Mutating a minibinder against a YprB ribonuclease H-like protein

The target was a bacterial YprB ribonuclease H-like domain-containing protein.

Target sequence: MITPYSRELMLGIPQGTLIDLETTGLDADHDEIVLFGYIQGNRLEIICRSSQEEAPFIVQLAEIVQTLPKPFYAYNLSFEKGFLQSKGIDIEGIDLFQPWKEKAEALYLKWPKLDELFSHAEHYFNEPVVSGRDVPLLWQRFLHTEDDSYLQQIIRHNESDLLRELYLLVYYRDSYK

Starting binder: MKNLTPEERQKLFDDVGFHVFKRFALLGPDGKQITYELFKELMEMVEDFVDNGDPDDPEDLEELFDRVEKRIKERLQ

Structure prediction before any mutation:
């Protein structure tokens, strides 16, 4: 089953759709999608599985993706594209990571993950942090217990990642033309 | 701020700026929206904080948030 989550944003995007996936792992061939979040206009929407079966979720996800305005934006777009393609959903878009990739290569640094961008901000403000690495365990705990608190933690992580993508797109907008 | 390289300053600016953005991006239970011009003004306040404030002092950070919230309320009236 799908548990929707929806928020109104004070600042959104004029065109296109920001997207972000949460998965049970990094391997599109063996791992599953548990949650799909997006920002369109001033709406943040997150749809998530509430059951062990992925297939009904993928059907609904395909319908939603088909309705969303282009271009799509994602941080490290190849991840979302690969997972969606493994489920029969093709997308095109703009990779929000590209300017950061160029910066990291110039400094001989490892590519930052999305939740590593601005990671120090939560420390300064004593905000709880859920890492993307926690998602597979939280998902299994949700399936085992049916305790929504685990699912809510995954939703909060996805929301935070969508807001990171929004900040990149809005503040660094000239980098994505 | 003393002893920040340009890279360290930019990282601090983005950390604080994102947190300001995140805190107010989700205030919208009353559905009000800000303009991109107001967003740029708020980011100028973050820049001033980075240059003149103390990010390790919770009271300075709280004062920044209070000023940001006040400015948003003024502009949405």
């Amino acid at each position: 089953m799908i548990t929707p989550y929806s928020r109104e944003l004070m600042l959104g995007i004029p065109q296109g759709t920001l997207i972000d996936l949460e998965t049970t792992g990094l391997d599109a061939d063996h791992d599953e999608i548990v949650l799909f979040g997006y920002i369109q206009g001033n709406r943040l929407e997150i749809i998530c599985r509430s059951s062990q079966e992925e297939a009904p979720f993928i059907v609904q996800l395909a319908e939603i993706v088909q309705t969303l305005p282009k271009p799509f934006y994602a941080y490290n777009l190849s991840f979302e594209k690969g997972f969606l393609q493994s489920k029969g959903i093709d997308i095109e878009g703009i990779d929000l990571f590209q300017p950061w990739k160029e910066k990291a290569e110039a400094l001989y640094l490892k590519w930052p993950k999305l939740d590593e961008l601005f990671s120090h901000a939560e420390h300064y403000f004593n905000e709880p942090v859920v890492s993307g690495r926690d998602v597979p365990l939280l998902w299994q705990r949700f399936l085992h217990t049916e305790d929504d608190s685990y699912l809510q933690q995954i939703i909060r992580h996805n929301e935070s990642d969508l807001l990171r993508e929004l900040y990149l797109l809005v503040y660094y907008r000239d980098s994505y033309k | 701020m003393k002893n920040l390289t340009p890279e360290e300053r930019q990282k601090l600016f983005d950390d604080v700026g994102f947190h300001v953005f995140k805190r107010f991006a989700l205030l919208g239970p009353d559905g009000k929206q800000i303009t991109y011009e107001l967003f740029k003004e708020l980011m100028e306040m973050v820049e001033d904080f980075v240059d003149n404030g103390d990010p390790d002092d919770p009271e300075d950070l709280e004062e920044l948030f209070d000023r940001v919230e006040k400015r948003i309320k003024e502009r949405l009236q």

All structures here were computed, so every effect on binding is a prediction rather than a measurement.

The first mutant combined F13W and Q33I and was inferior to the starting binder by the score. In helix 1, tryptophan lay against target Y171 as phenylalanine had, and in the following loop, isoleucine kept glutamine's contact with target N42. However, binder Q10 lost its hydrogen bond to target Y172, and binder D14 stopped packing against that tyrosine. The larger ring may have disturbed its neighbors, though neither mutation was tested alone. The starting binder remained the current lead.

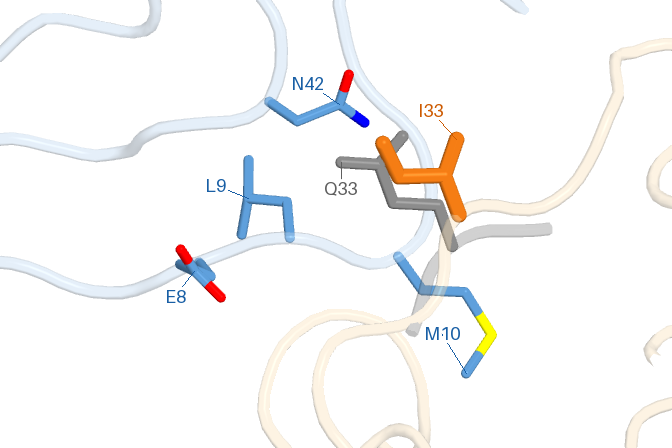
Binder Q33I, with the old side chain in gray, the new one in orange, and target E8, L9, M10 and N42 in blue. These views use one predicted model apiece and draw its polar contacts as dashes; a bond that most other predictions lack is treated as absent in the text.

I72H, in helix 3, was predicted to be deleterious. Isoleucine had rested against target M10, whereas histidine only grazed it, and the hydrogen bond from binder K22 to target S160 disappeared. A polar ring was probably a poorer partner for methionine than a branched hydrocarbon.

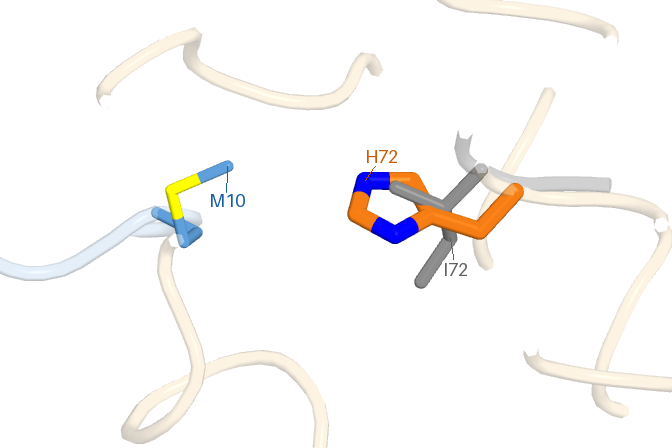
Binder I72H beside target M10.

With Q10M and I34V, predicted affinity decreased. Methionine could not replace the helix 1 glutamine's hydrogen bond to target Y172. In the loop, valine preserved the backbone hydrogen bond and packing with target M10 but, being shorter than isoleucine, no longer reached target L11. Binder K22 again lost its bond to target S160. Either mutation could have been responsible.

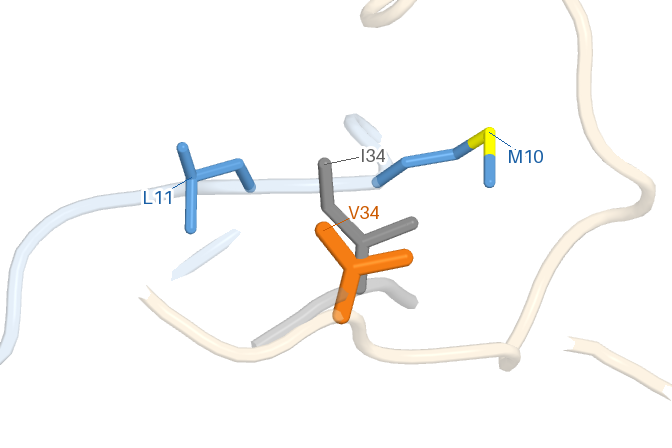
Binder I34V with target M10 and L11.

D56L was predicted to be neutral. This loop aspartate had scarcely met target Y124, and leucine packed against the ring. The added hydrophobic contact brought no evident benefit, and the mutation was not kept.

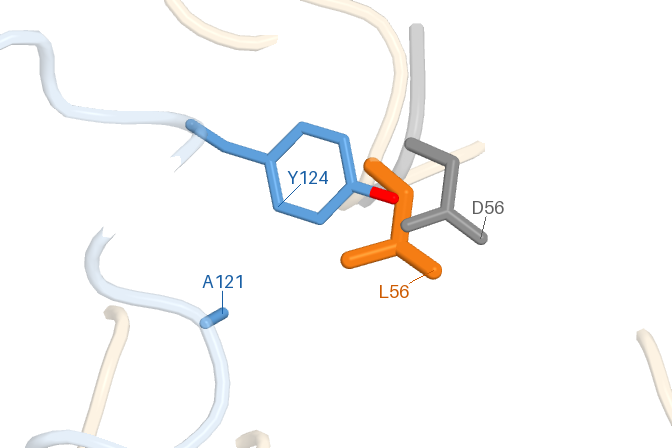
Binder D56L near target A121 and Y124.

L26P left predicted affinity about the same. The loop leucine had packed against target R7 and L163 and made a hydrogen bond from its backbone to that arginine. Proline kept only the packing with target R7, while binder Q33 gained contact with target M10. The lost interactions were apparently dispensable or compensated. The current lead did not change.

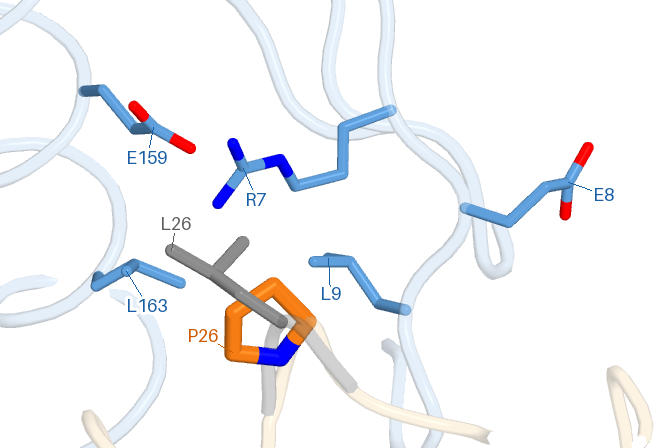
Binder L26P among target R7, E8, L9, E159 and L163.

M43Y, in helix 2, was computed to be strongly unfavorable. Methionine had lain against target Y171, but the mutant could not be placed reliably on the target, leaving its contacts unknown. A rigid ring may not have fitted where a flexible chain had.

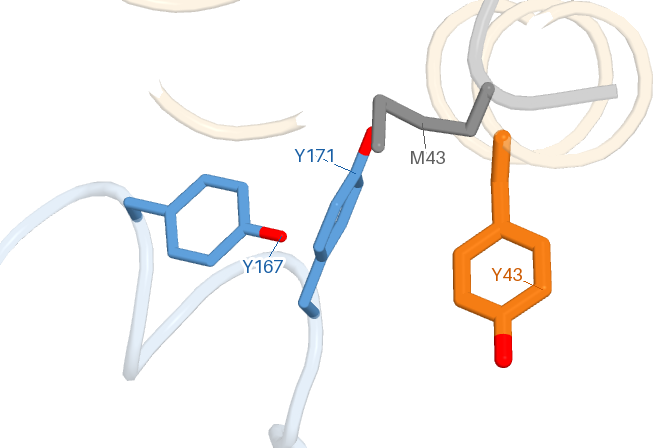
Binder M43Y with target Y167 and Y171.

H19D, in helix 1, decreased predicted affinity. Aspartate retained histidine's packing against target A121 and F125 but lost its hydrogen bond to target E127, and binder D15 came away from target F118. Placing a negative charge near the target glutamate plausibly caused repulsion.

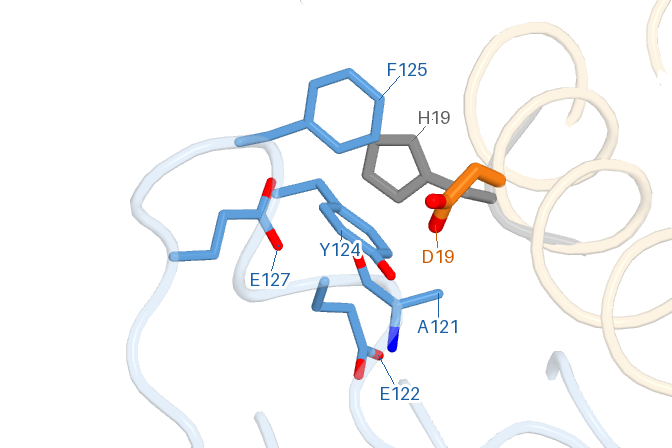
Binder H19D with target A121, E122, Y124, F125 and E127.

The loop mutations L26R and T35W were together predicted to be highly deleterious. Leucine had contacted target R7 and L163, and threonine had only brushed target L11. The mutant's modeled position was too uncertain to assign new contacts. Repulsion between the new arginine and target R7 was one possible cause, and the bulk of tryptophan another.

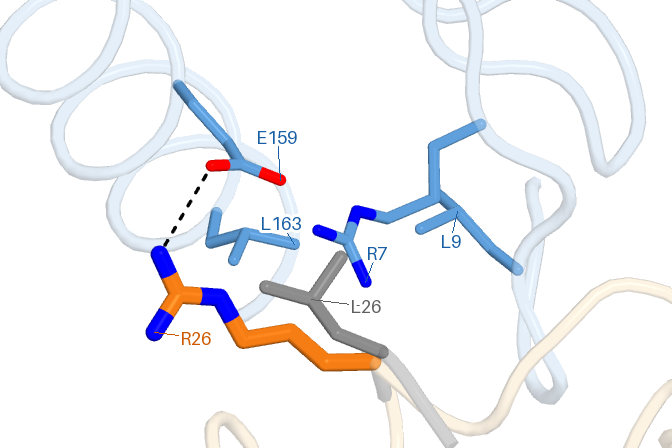
Binder L26R with target R7, L9, E159 and L163.

K40D, in helix 2, was computed to be favorable. Lysine had made no consistent contact with the target, whereas aspartate formed a salt bridge with target R173. Nearby, binder Y36 gained packing against target L11 and a hydrogen bond to the backbone of target G12. Reversing the charge probably gave the arginine a complementary partner and helped seat the helix. The bond from binder K22 to target S160 was lost here too, suggesting that its loss alone did not explain the earlier setbacks. The K40D mutant became the current lead.

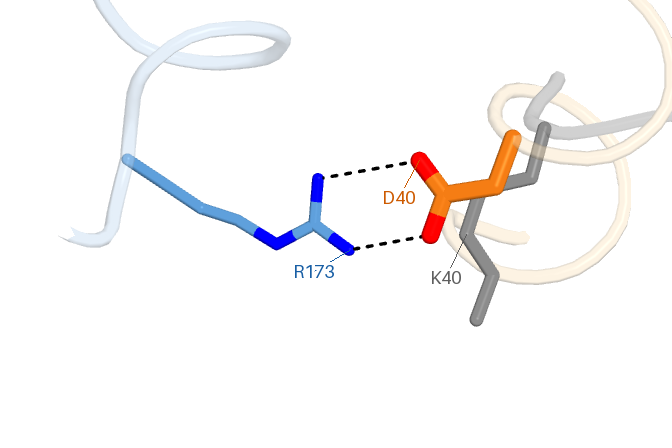
Binder K40D beside target R173.

Adding G17I and L61Y to that design sharply decreased predicted affinity. In helix 1, isoleucine packed against target Y167, which glycine had hardly reached. In helix 3, tyrosine kept leucine's contact with target Y124 but lost target F125. The hydrogen bond from binder Q10 to target Y172 also vanished. Both mutations added bulk, and either could have strained the fit between the helices and the target.

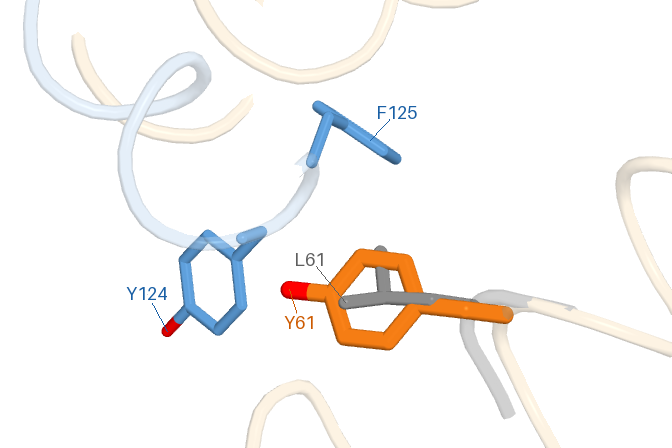
Binder L61Y with target Y124 and F125.

F13H and F18Y, both in helix 1, were jointly predicted to be beneficial. Each new ring kept its predecessor's partners: histidine lay against target Y171, and tyrosine against target F118, L163, R164 and Y167. The gain in contacts appeared in the loop, where binder L27 now packed against target E8, L9 and M10. More polar rings of similar size may have subtly adjusted how the binder sat, but the local contacts did not explain the result, and neither mutation could be credited alone. Both joined K40D in the current lead.

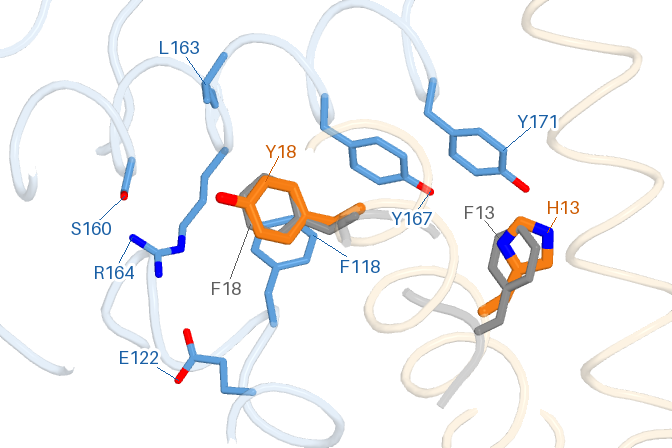
Binder F18Y and F13H with target F118, E122, S160, L163, R164, Y167 and Y171.

The mutant carrying D14P and A25I was far inferior to the current lead by the score. In helix 1, proline kept aspartate's contact with target F118 but lost its packing and hydrogen bond with target Y172. In the loop, isoleucine lacked alanine's backbone hydrogen bond to target M10. The binder shifted, gaining a hydrogen bond from its E47 to target Y171 while losing those from its Q10, K11 and L27 to target Y172, L117 and E8, respectively. Proline, which has no backbone amide hydrogen, may have distorted the helix, and isoleucine may have crowded the loop.

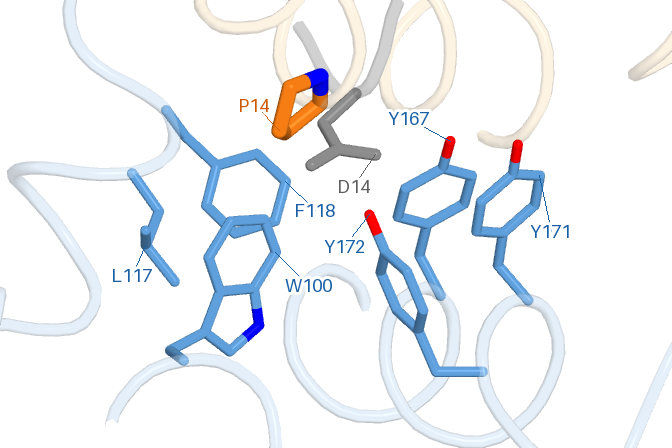
Binder D14P with target W100, L117, F118, Y167, Y171 and Y172.

Q10Y with Q33E was computed to be very unfavorable. The helix 1 tyrosine still hydrogen bonded to target Y172. The loop glutamate stayed against target N42 but lost glutamine's hydrogen bond to target E8 and its packing with target M10. Binder K11, D14 and H19 also lost contacts, although binder D56 gained packing against target Y124. Replacing a neutral hydrogen bond donor with a negative charge near target E8 was a plausible cause, but the larger tyrosine could have contributed.

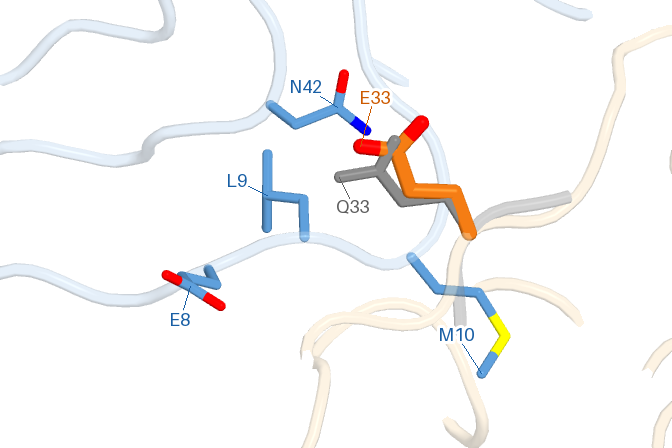
Binder Q33E with target E8, L9, M10 and N42.

Predicted affinity decreased steeply with Y18W and L26N. Tryptophan kept tyrosine's packing partners along helix 1. The loop asparagine hydrogen bonded to target R7 but gave up target L163, which binder F21 now touched. Since L26P had lost that contact without penalty, the contacts offered no clear explanation. Asparagine's polarity or tryptophan's size may have mattered.

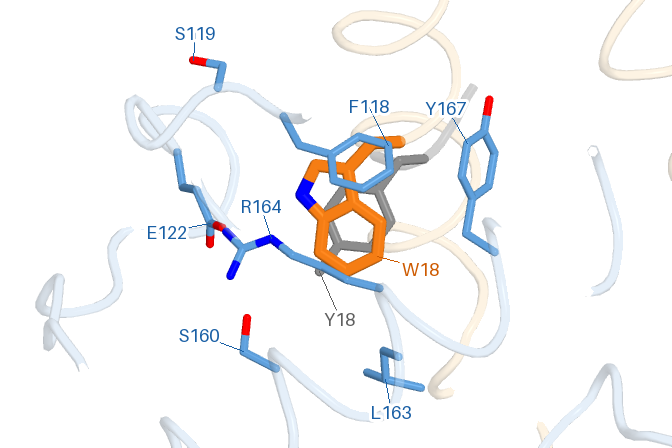
Binder Y18W with target F118, S119, E122, S160, L163, R164 and Y167.

The helix 1 pair D15Q and Y18L was predicted to be deleterious. Glutamine exchanged aspartate's packing against target F118 and H120 for a hydrogen bond to the backbone of target S119, and leucine fell short of target L163. Binder D14 gained interactions with target Y167, but binder K11 and L27 lost hydrogen bonds to the target backbone, and binder H19 left target A121. Binder position 18 may have been best filled by a medium-sized aromatic ring, although it was never mutated alone.

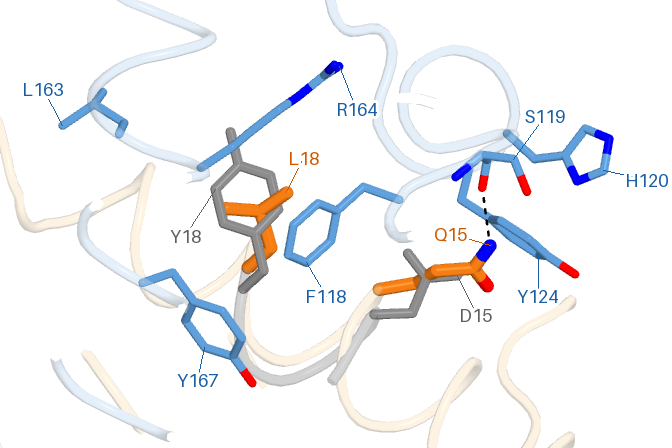
Binder Y18L and D15Q with target F118, S119, H120, Y124, L163, R164 and Y167.

L26E was inferior by the score. Glutamate formed a salt bridge with target R7 and lost leucine's contact with target L163. Binder D14 also gained interactions with target Y167, and binder Y18 a hydrogen bond to the backbone of target S160. Given that proline had been tolerated, this loop site probably preferred a nonpolar residue. The salt bridge may not have repaid the cost of drawing a carboxylate out of water near target E159.

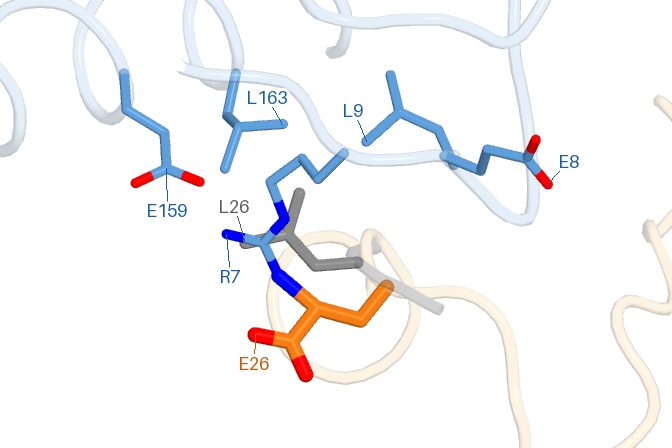
Binder L26E with target R7, E8, L9, E159 and L163.

Together, K11H and F24P in helix 1 were computed to be strongly unfavorable. Lysine had hydrogen bonded to the backbone of target E116 and L117, whereas the shorter histidine found no stable partner. Proline largely lost phenylalanine's contact with target M10. In the adjoining loop, binder A25 and L27 lost their backbone hydrogen bonds with target M10 and E8. Proline may have bent the entry to the loop, though its effect could not be separated from the loss of lysine.

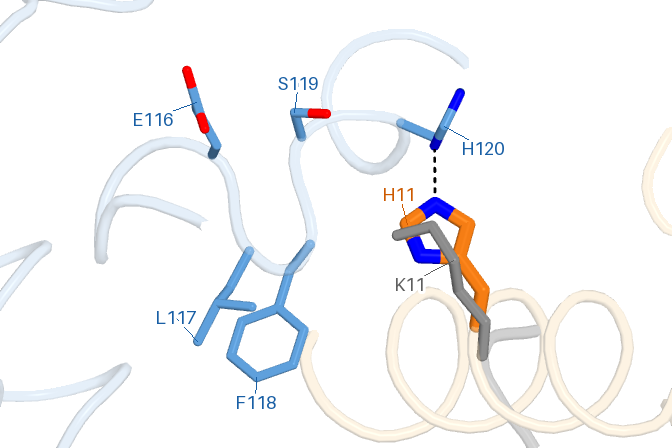
Binder K11H with target E116, L117, F118, S119 and H120.

The best design overall carried F13H, F18Y and K40D. It was far superior to the starting binder by the score, and its interface was modeled with confidence.

Final binder: MKNLTPEERQKLHDDVGYHVFKRFALLGPDGKQITYELFDELMEMVEDFVDNGDPDDPEDLEELFDRVEKRIKERLQ

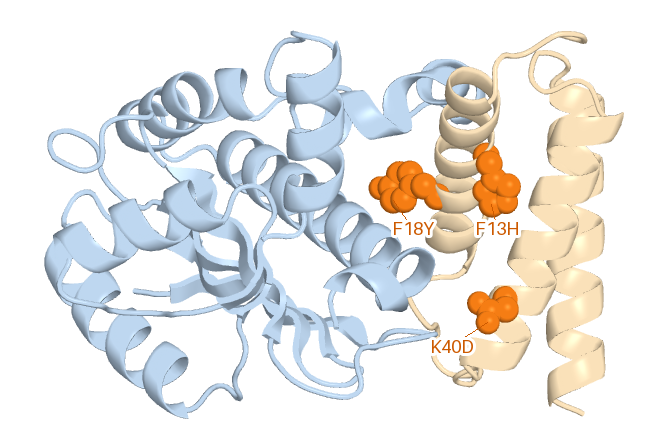
The final complex, with the target in pale blue, the binder in pale orange, and the side chains changed by F13H, F18Y and K40D as orange spheres.

Against this target, the predictions favored a binder whose first helix laid rings on a largely aromatic surface: binder H13 against target Y171, binder Y18 among target F118, L163, R164 and Y167, and binder F21 against target L11, L166 and Y167. Histidine and tyrosine were favored as a pair. Around them, binder Q10 and D14 hydrogen bonded to target Y172, binder K11 reached the target backbone, and binder K22 paired with target E127. On helix 2, the clearest single preference was for aspartate at binder position 40, opposite target R173, alongside hydrophobic packing from binder Y36, F39 and M43.

The predictions also favored a loop that paired its backbone with target E8 and M10 through binder A25, L27 and I34, with a nonpolar residue at binder position 26 and a neutral glutamine at 33. Helix 3 offered nonpolar side chains to target Y124 and F125. The single changes to avoid were aspartate at binder position 19, glutamate at 26, tyrosine at 43 and histidine at 72. Less certainly, because they were tested only alongside other mutations, the predictions disfavored proline in helix 1, tryptophan at binder positions 13 and 18, and extra bulk at 17, 25 and 61. Added contacts, even a salt bridge, did not by themselves ensure higher predicted affinity.